A nanobody against a PH domain-containing protein from Pseudomonadota

Target sequence: MDQRDEKRAWVTAIMTFIETQPYDPDRCARYVYTEALDAQAYRYRDRRLDTLLDTIGGMSAGDEFHYSRDELVEMLRSYLRDAE

Starting nanobody (VHH): QVQLVESGGGVVQPGRSLRLSCAASGSISRFTILGWYRQAPGKQRELVASIMSADDRKNYADSVKGRFTISRDNSKNTMYLQMNSLKPEDTAVYYCYAFSLLLALRNGDGNADYWGQGTQVTVSS

The site centred on the target's helical stretch from Asp50 to Ala61, with Tyr33 on one side and a loop bearing Glu64, Phe65 and Tyr67 on the other. All three CDRs touched it, as did the nanobody's framework Leu47. Numbering runs sequentially along each chain and follows no antibody scheme. All structures and outcomes here were computed, not measured. Each variant was compared with its parent, the best design up to that point, and every edit was to the nanobody.

1. Serine in place of Phe99 ranked far lower. The CDR3 ring had lain against the target's Gly57, Gly58 and Ala61, and without it no reliable pose emerged. Glycines leave a helix surface open, and serine was probably too small to cover it.

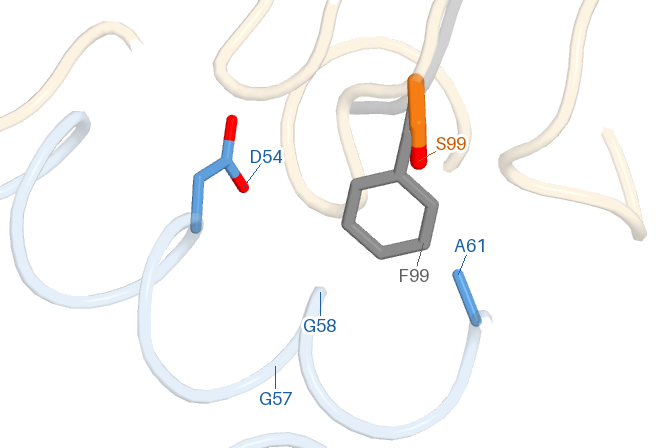
Serine in place of Phe99 near target Gly57, Gly58 and Ala61, with the old side chain gray, the new one orange and target residues blue. Only one of the repeated predictions is pictured each time, with dashes for its possible hydrogen bonds; the text follows the consensus of the predictions, so the two can differ.

2. Lysine in place of Arg30 left the ranking about level, and the parent stayed. Both side chains at this CDR1 position were positive, and both only grazed the target's Asp54.

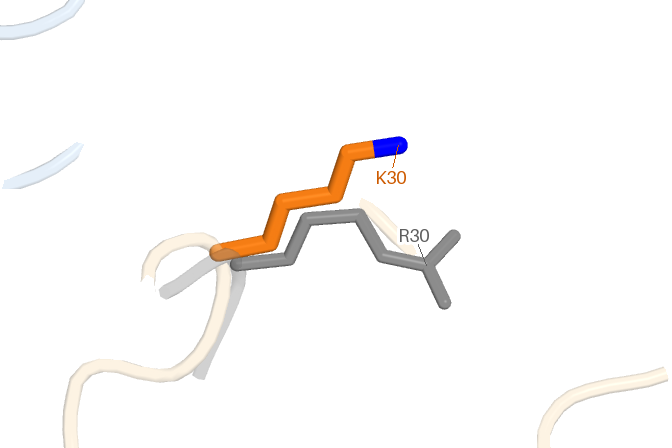
Lysine in place of Arg30, with no target residue near enough to draw.

3. Glutamate in place of Thr32 was expected to hurt badly. The CDR1 threonine had rested on the target's Thr51 and Asp54, hydrogen-bonding to the latter's backbone. Glutamate bonded to target Tyr33 instead but brought its negative charge close to Asp54, a likely source of repulsion. The pose shifted, and the nanobody's Asp55 lost its bond to target Tyr67.

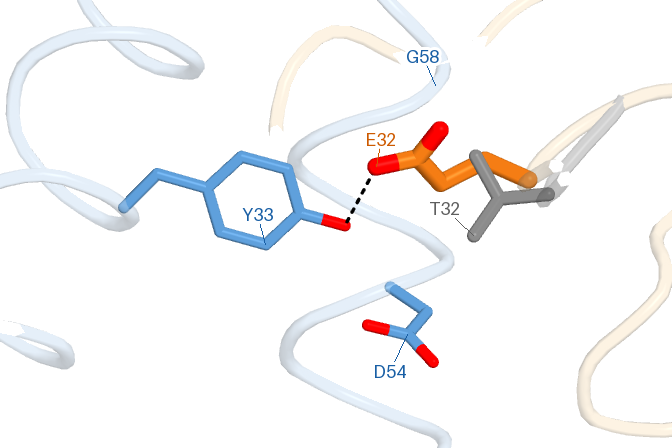
Glutamate in place of Thr32 near target Tyr33, Asp54 and Gly58, with the parent laid onto the new pose.

4. With lysine in place of Thr32, aspartate in place of Leu102, arginine in place of Leu105 and lysine in place of Arg106, the modelled interaction got much weaker. In CDR3, Leu102 had packed against the target's Asp50, Leu53 and Asp54. Aspartate gave up that packing and sat near the like charge of Asp50. The nanobody's residues 32, 100 and 102 all lost hydrogen bonds to target Asp54, so the damage may have had several sources.

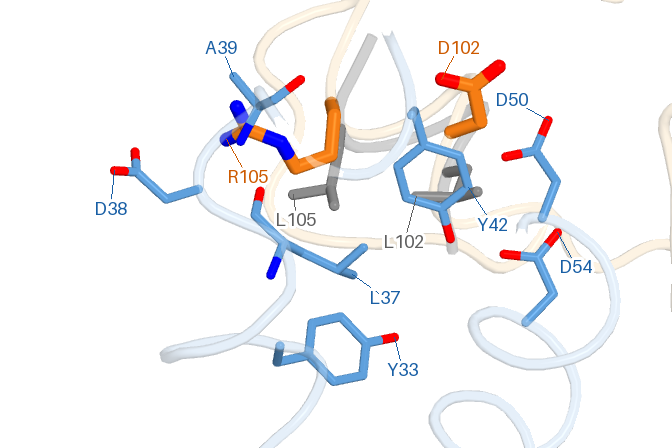
Aspartate and arginine in place of Leu102 and Leu105, near target Tyr33, Leu37, Tyr42, Asp50 and Asp54.

5. Alanine in place of Thr32, tyrosine in place of Ile33 and of Phe99, and threonine in place of Leu101 proved far inferior by the score. The original residues had covered much of the central helix and reached the target's Tyr33 and Phe65. The variant had no dependable pose, leaving no contacts from which to assign blame.

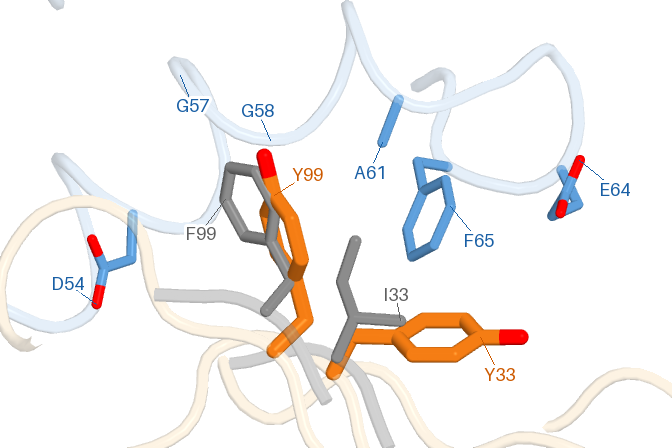
Tyrosines in place of Ile33 and Phe99, near target Asp54, Gly58, Ala61 and Phe65.

6. Isoleucine in place of Leu101 and tyrosine in place of Arg106 made little difference to the ranking and were not kept. Isoleucine preserved the packing on target Tyr33 and the backbone bond to Asp54. It also reached Gly57, while the nanobody's Leu102 and Leu105 lost some packing. Residue 106 made little contact before or after.

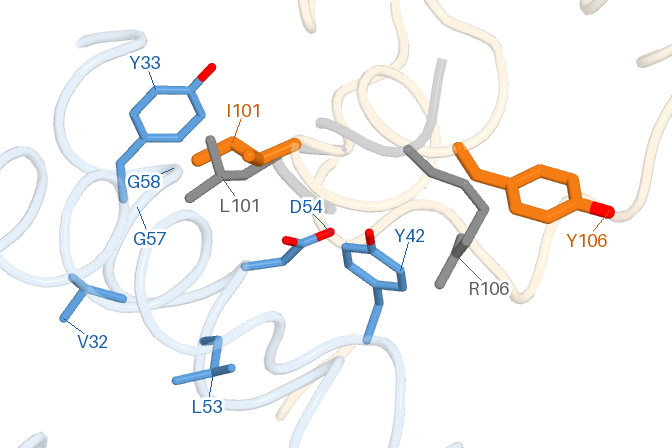
Isoleucine and tyrosine in place of Leu101 and Arg106, near target Tyr33, Tyr42 and Asp54.

7. A variant with glutamate in place of Ser50, methionine in place of Asp55, leucine in place of Phe99 and tryptophan in place of Leu105 ranked much lower. It could not be placed with confidence. Removing the ring at 99 or the side chain that bonded to target Tyr67 could each have contributed, as could the other edits.

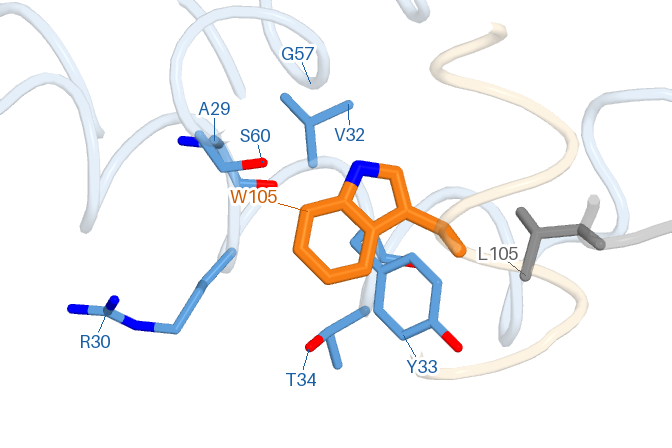
Tryptophan in place of Leu105 near target Val32, Tyr33 and Gly57, with the variant laid onto the parent's pose.

8. Tyrosine in place of Ile33, this time alone, was expected to hurt severely. The CDR1 isoleucine had fitted against the target's Gly58 and Phe65, and no convincing pose survived its replacement. The ring was probably too bulky for that space. This edit could by itself account for variant 5.

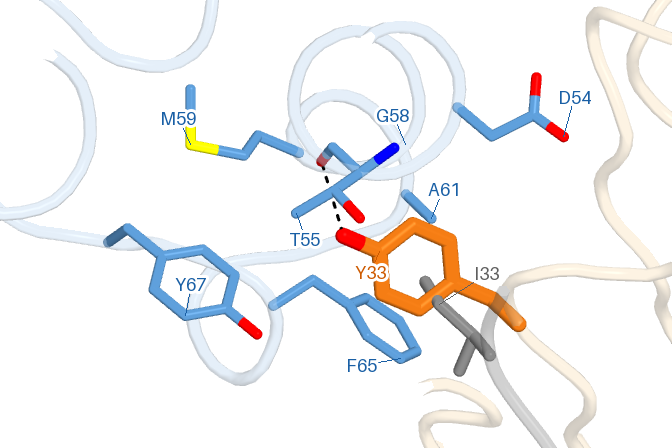
Tyrosine in place of Ile33, near target Gly58, Met59, Phe65 and Tyr67.

9. With isoleucine in place of Ala54, the modelled interaction got stronger. The CDR2 alanine had touched only the target's Thr55, whereas isoleucine also reached Thr51, Leu52 and Met75. It seems to have filled a largely nonpolar patch that a methyl group left exposed. Although the nanobody's Leu105 lost contact with target Tyr33, this variant became the parent.

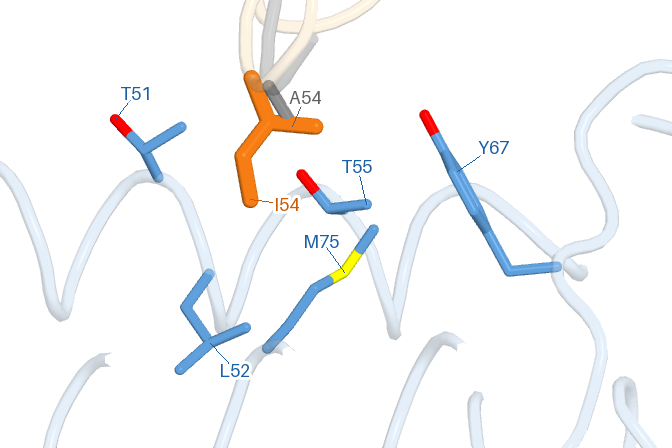
Isoleucine in place of Ala54, near target Thr51, Leu52, Thr55 and Met75.

10. Glycine in place of Ser29 and of Ser50, threonine in place of Ser100 and isoleucine in place of Leu105 ranked lower. Both glycines gave up marginal contacts, and threonine kept the hydrogen bond to target Asp54. Leu105 by now lay on the target's Ala36, Leu37 and Tyr42, and isoleucine missed Ala36. The nanobody's Arg30 also came near target Arg47, so lost packing and charge repulsion were both plausible costs.

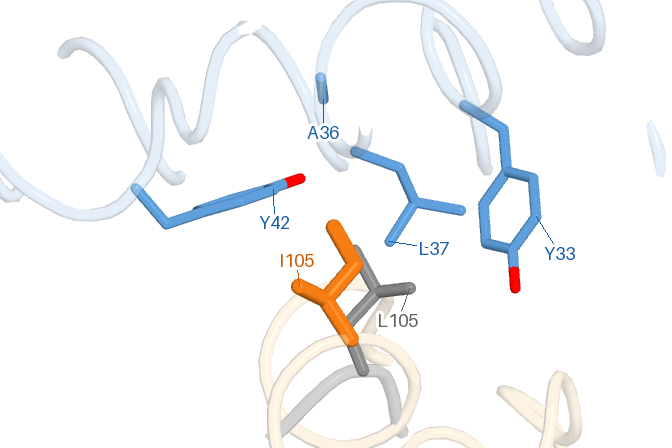
Isoleucine in place of Leu105, near target Tyr33, Ala36, Leu37 and Tyr42.

11. Tyrosine in place of Phe99 and phenylalanine in place of Leu105 were superior by the score, and both passed into the new parent. Tyrosine kept the ring on the target's Gly57, Gly58 and Ala61 and added hydrogen bonds to the glycines' exposed backbone. Phenylalanine packed against target Leu37 and Tyr42. The new bonds offer an attractive explanation, but neither edit was tested alone.

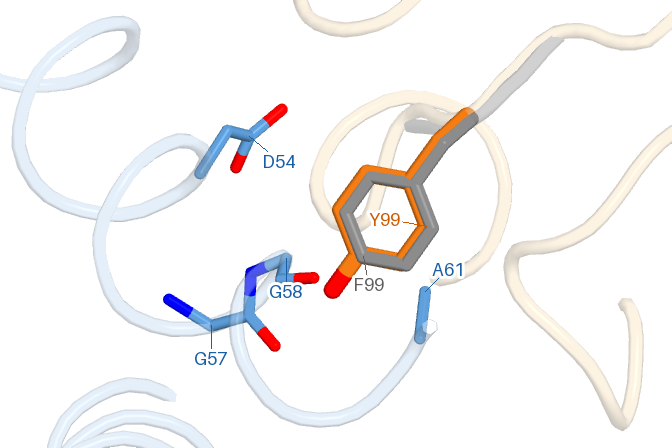
Tyrosine in place of Phe99, near target Asp54, Gly57, Gly58 and Ala61.

12. Isoleucine in place of Met52 and of Leu102, with leucine in place of Lys58 and of Asn107, was expected to help, and the set was carried forward. In CDR2, Ile52 kept methionine's contacts with the target's Phe65 and Tyr67. Ile102 added target Leu53 to the Tyr42 and Asp50 that leucine had been touching. Neither new leucine engaged the target steadily. The nanobody's Tyr99 and Phe105 picked up target Asp54 and Tyr33, respectively, suggesting a snugger fit that cannot be credited to one edit.

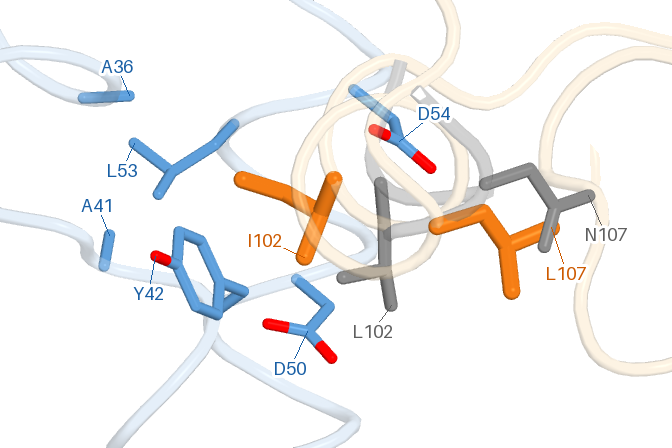
Isoleucine and leucine in place of Leu102 and Asn107, near target Tyr42, Asp50, Leu53 and Asp54.

13. Phenylalanine in place of Ile52 and leucine in place of Ile102 ranked far below the parent. No trustworthy pose was found. Since earlier parents had accommodated Leu102, suspicion falls on the ring at 52, which may have crowded the target's Phe65 and Tyr67.

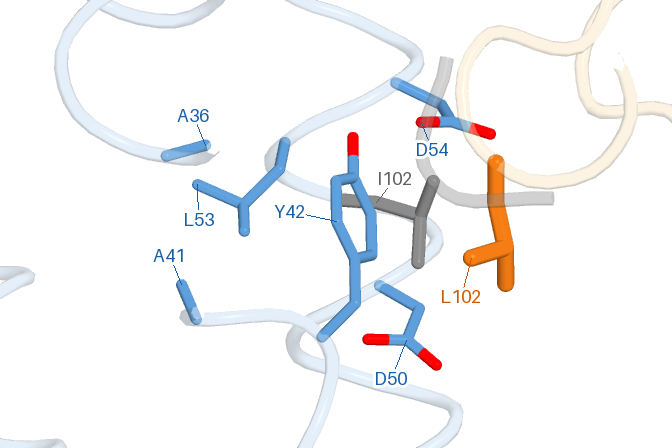
Leucine in place of Ile102, near target Tyr42, Asp50, Leu53 and Asp54.

14. Asparagine in place of Thr32, tyrosine in place of Asn59, serine in place of Tyr99 and phenylalanine in place of Ile102 left the modelled interaction much weaker. Asparagine still bonded to target Asp54, but serine lost hold of the glycine surface, echoing variant 1. The nanobody's residues 59 and 101 lost their bonds to target Glu64 and Asp54, respectively, and Phe102 missed target Leu53.

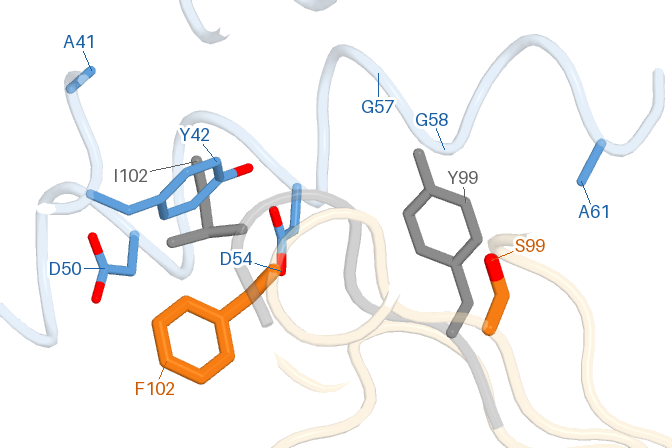
Phenylalanine and serine in place of Ile102 and Tyr99, near target Tyr42, Asp50, Gly57 and Gly58.

15. Threonine in place of Ile52, tryptophan in place of Tyr97, methionine in place of Leu101 and phenylalanine in place of Ile102 were markedly inferior by the score. Trp97 and Met101 touched more of the target, but Thr52 lost target Phe65, and Phe102 lost Asp50 and Leu53. The nanobody's Arg106, which in the parent bonded to the backbone of target Tyr42, also let go. These losses apparently outweighed the gains.

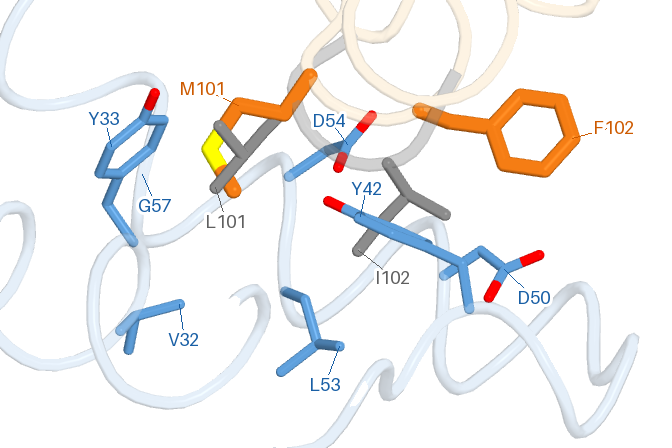
Methionine and phenylalanine in place of Leu101 and Ile102, near target Tyr33, Tyr42, Asp50 and Leu53.

16. Tryptophan in place of Asp55, phenylalanine in place of Arg57, histidine in place of Ser100 and valine in place of Arg106 were expected to hurt greatly. The old side chains had hydrogen-bonded to the target's Tyr67, Asp54 and Tyr42, and the arginines had formed salt bridges with its Glu71 and Asp50. With all of them replaced there was no credible pose, and their separate contributions remained unknown.

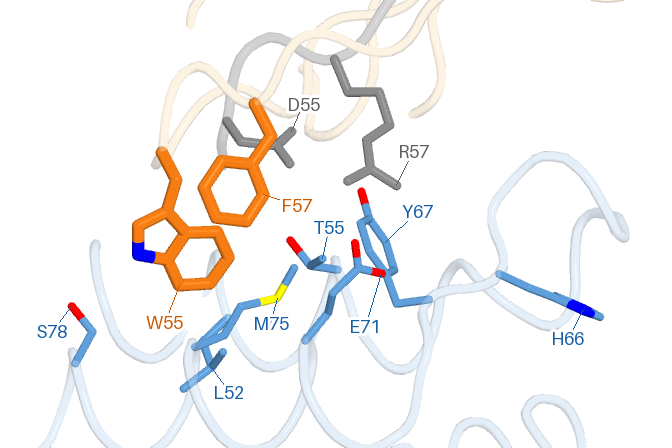
Tryptophan and phenylalanine in place of Asp55 and Arg57, near target Tyr67, Glu71 and Met75.

The best design was variant 12, which ranked far above the start and had a confidently predicted interface. It carried Ile52, Ile54, Leu58, Tyr99, Ile102, Phe105 and Leu107.

Final nanobody: QVQLVESGGGVVQPGRSLRLSCAASGSISRFTILGWYRQAPGKQRELVASIISIDDRLNYADSVKGRFTISRDNSKNTMYLQMNSLKPEDTAVYYCYAYSLILAFRLGDGNADYWGQGTQVTVSS

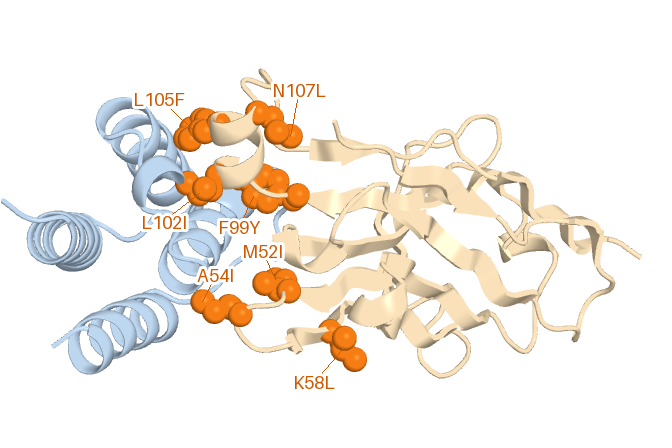
The final complex, with the target pale blue, the nanobody pale orange and the side chains that differ from the start as orange spheres.

The predictions favor a binder that covers the target's central helix closely. The clearest preferences were an aromatic ring at nanobody position 99, over target Gly57 and Gly58, and isoleucine rather than alanine at 54, reaching target Leu52 and Met75. With less isolated evidence, they favor medium-sized aliphatic side chains at nanobody positions 33, 52, 101 and 102, and leucine or phenylalanine at 105.

Polar contacts completed the modelled interface. Target Asp54 was held by the nanobody's Thr32, Ser100 and the backbone of 101 and 102. The nanobody's Asp55, Arg57, Asn59 and Arg106 paired with target Tyr67, Glu71, Glu64 and Asp50, respectively. The predictions argue against acidic side chains beside target Asp54 or Asp50, a small residue at nanobody position 99, and a bulky ring at 33 or, less certainly, at 52 and 102.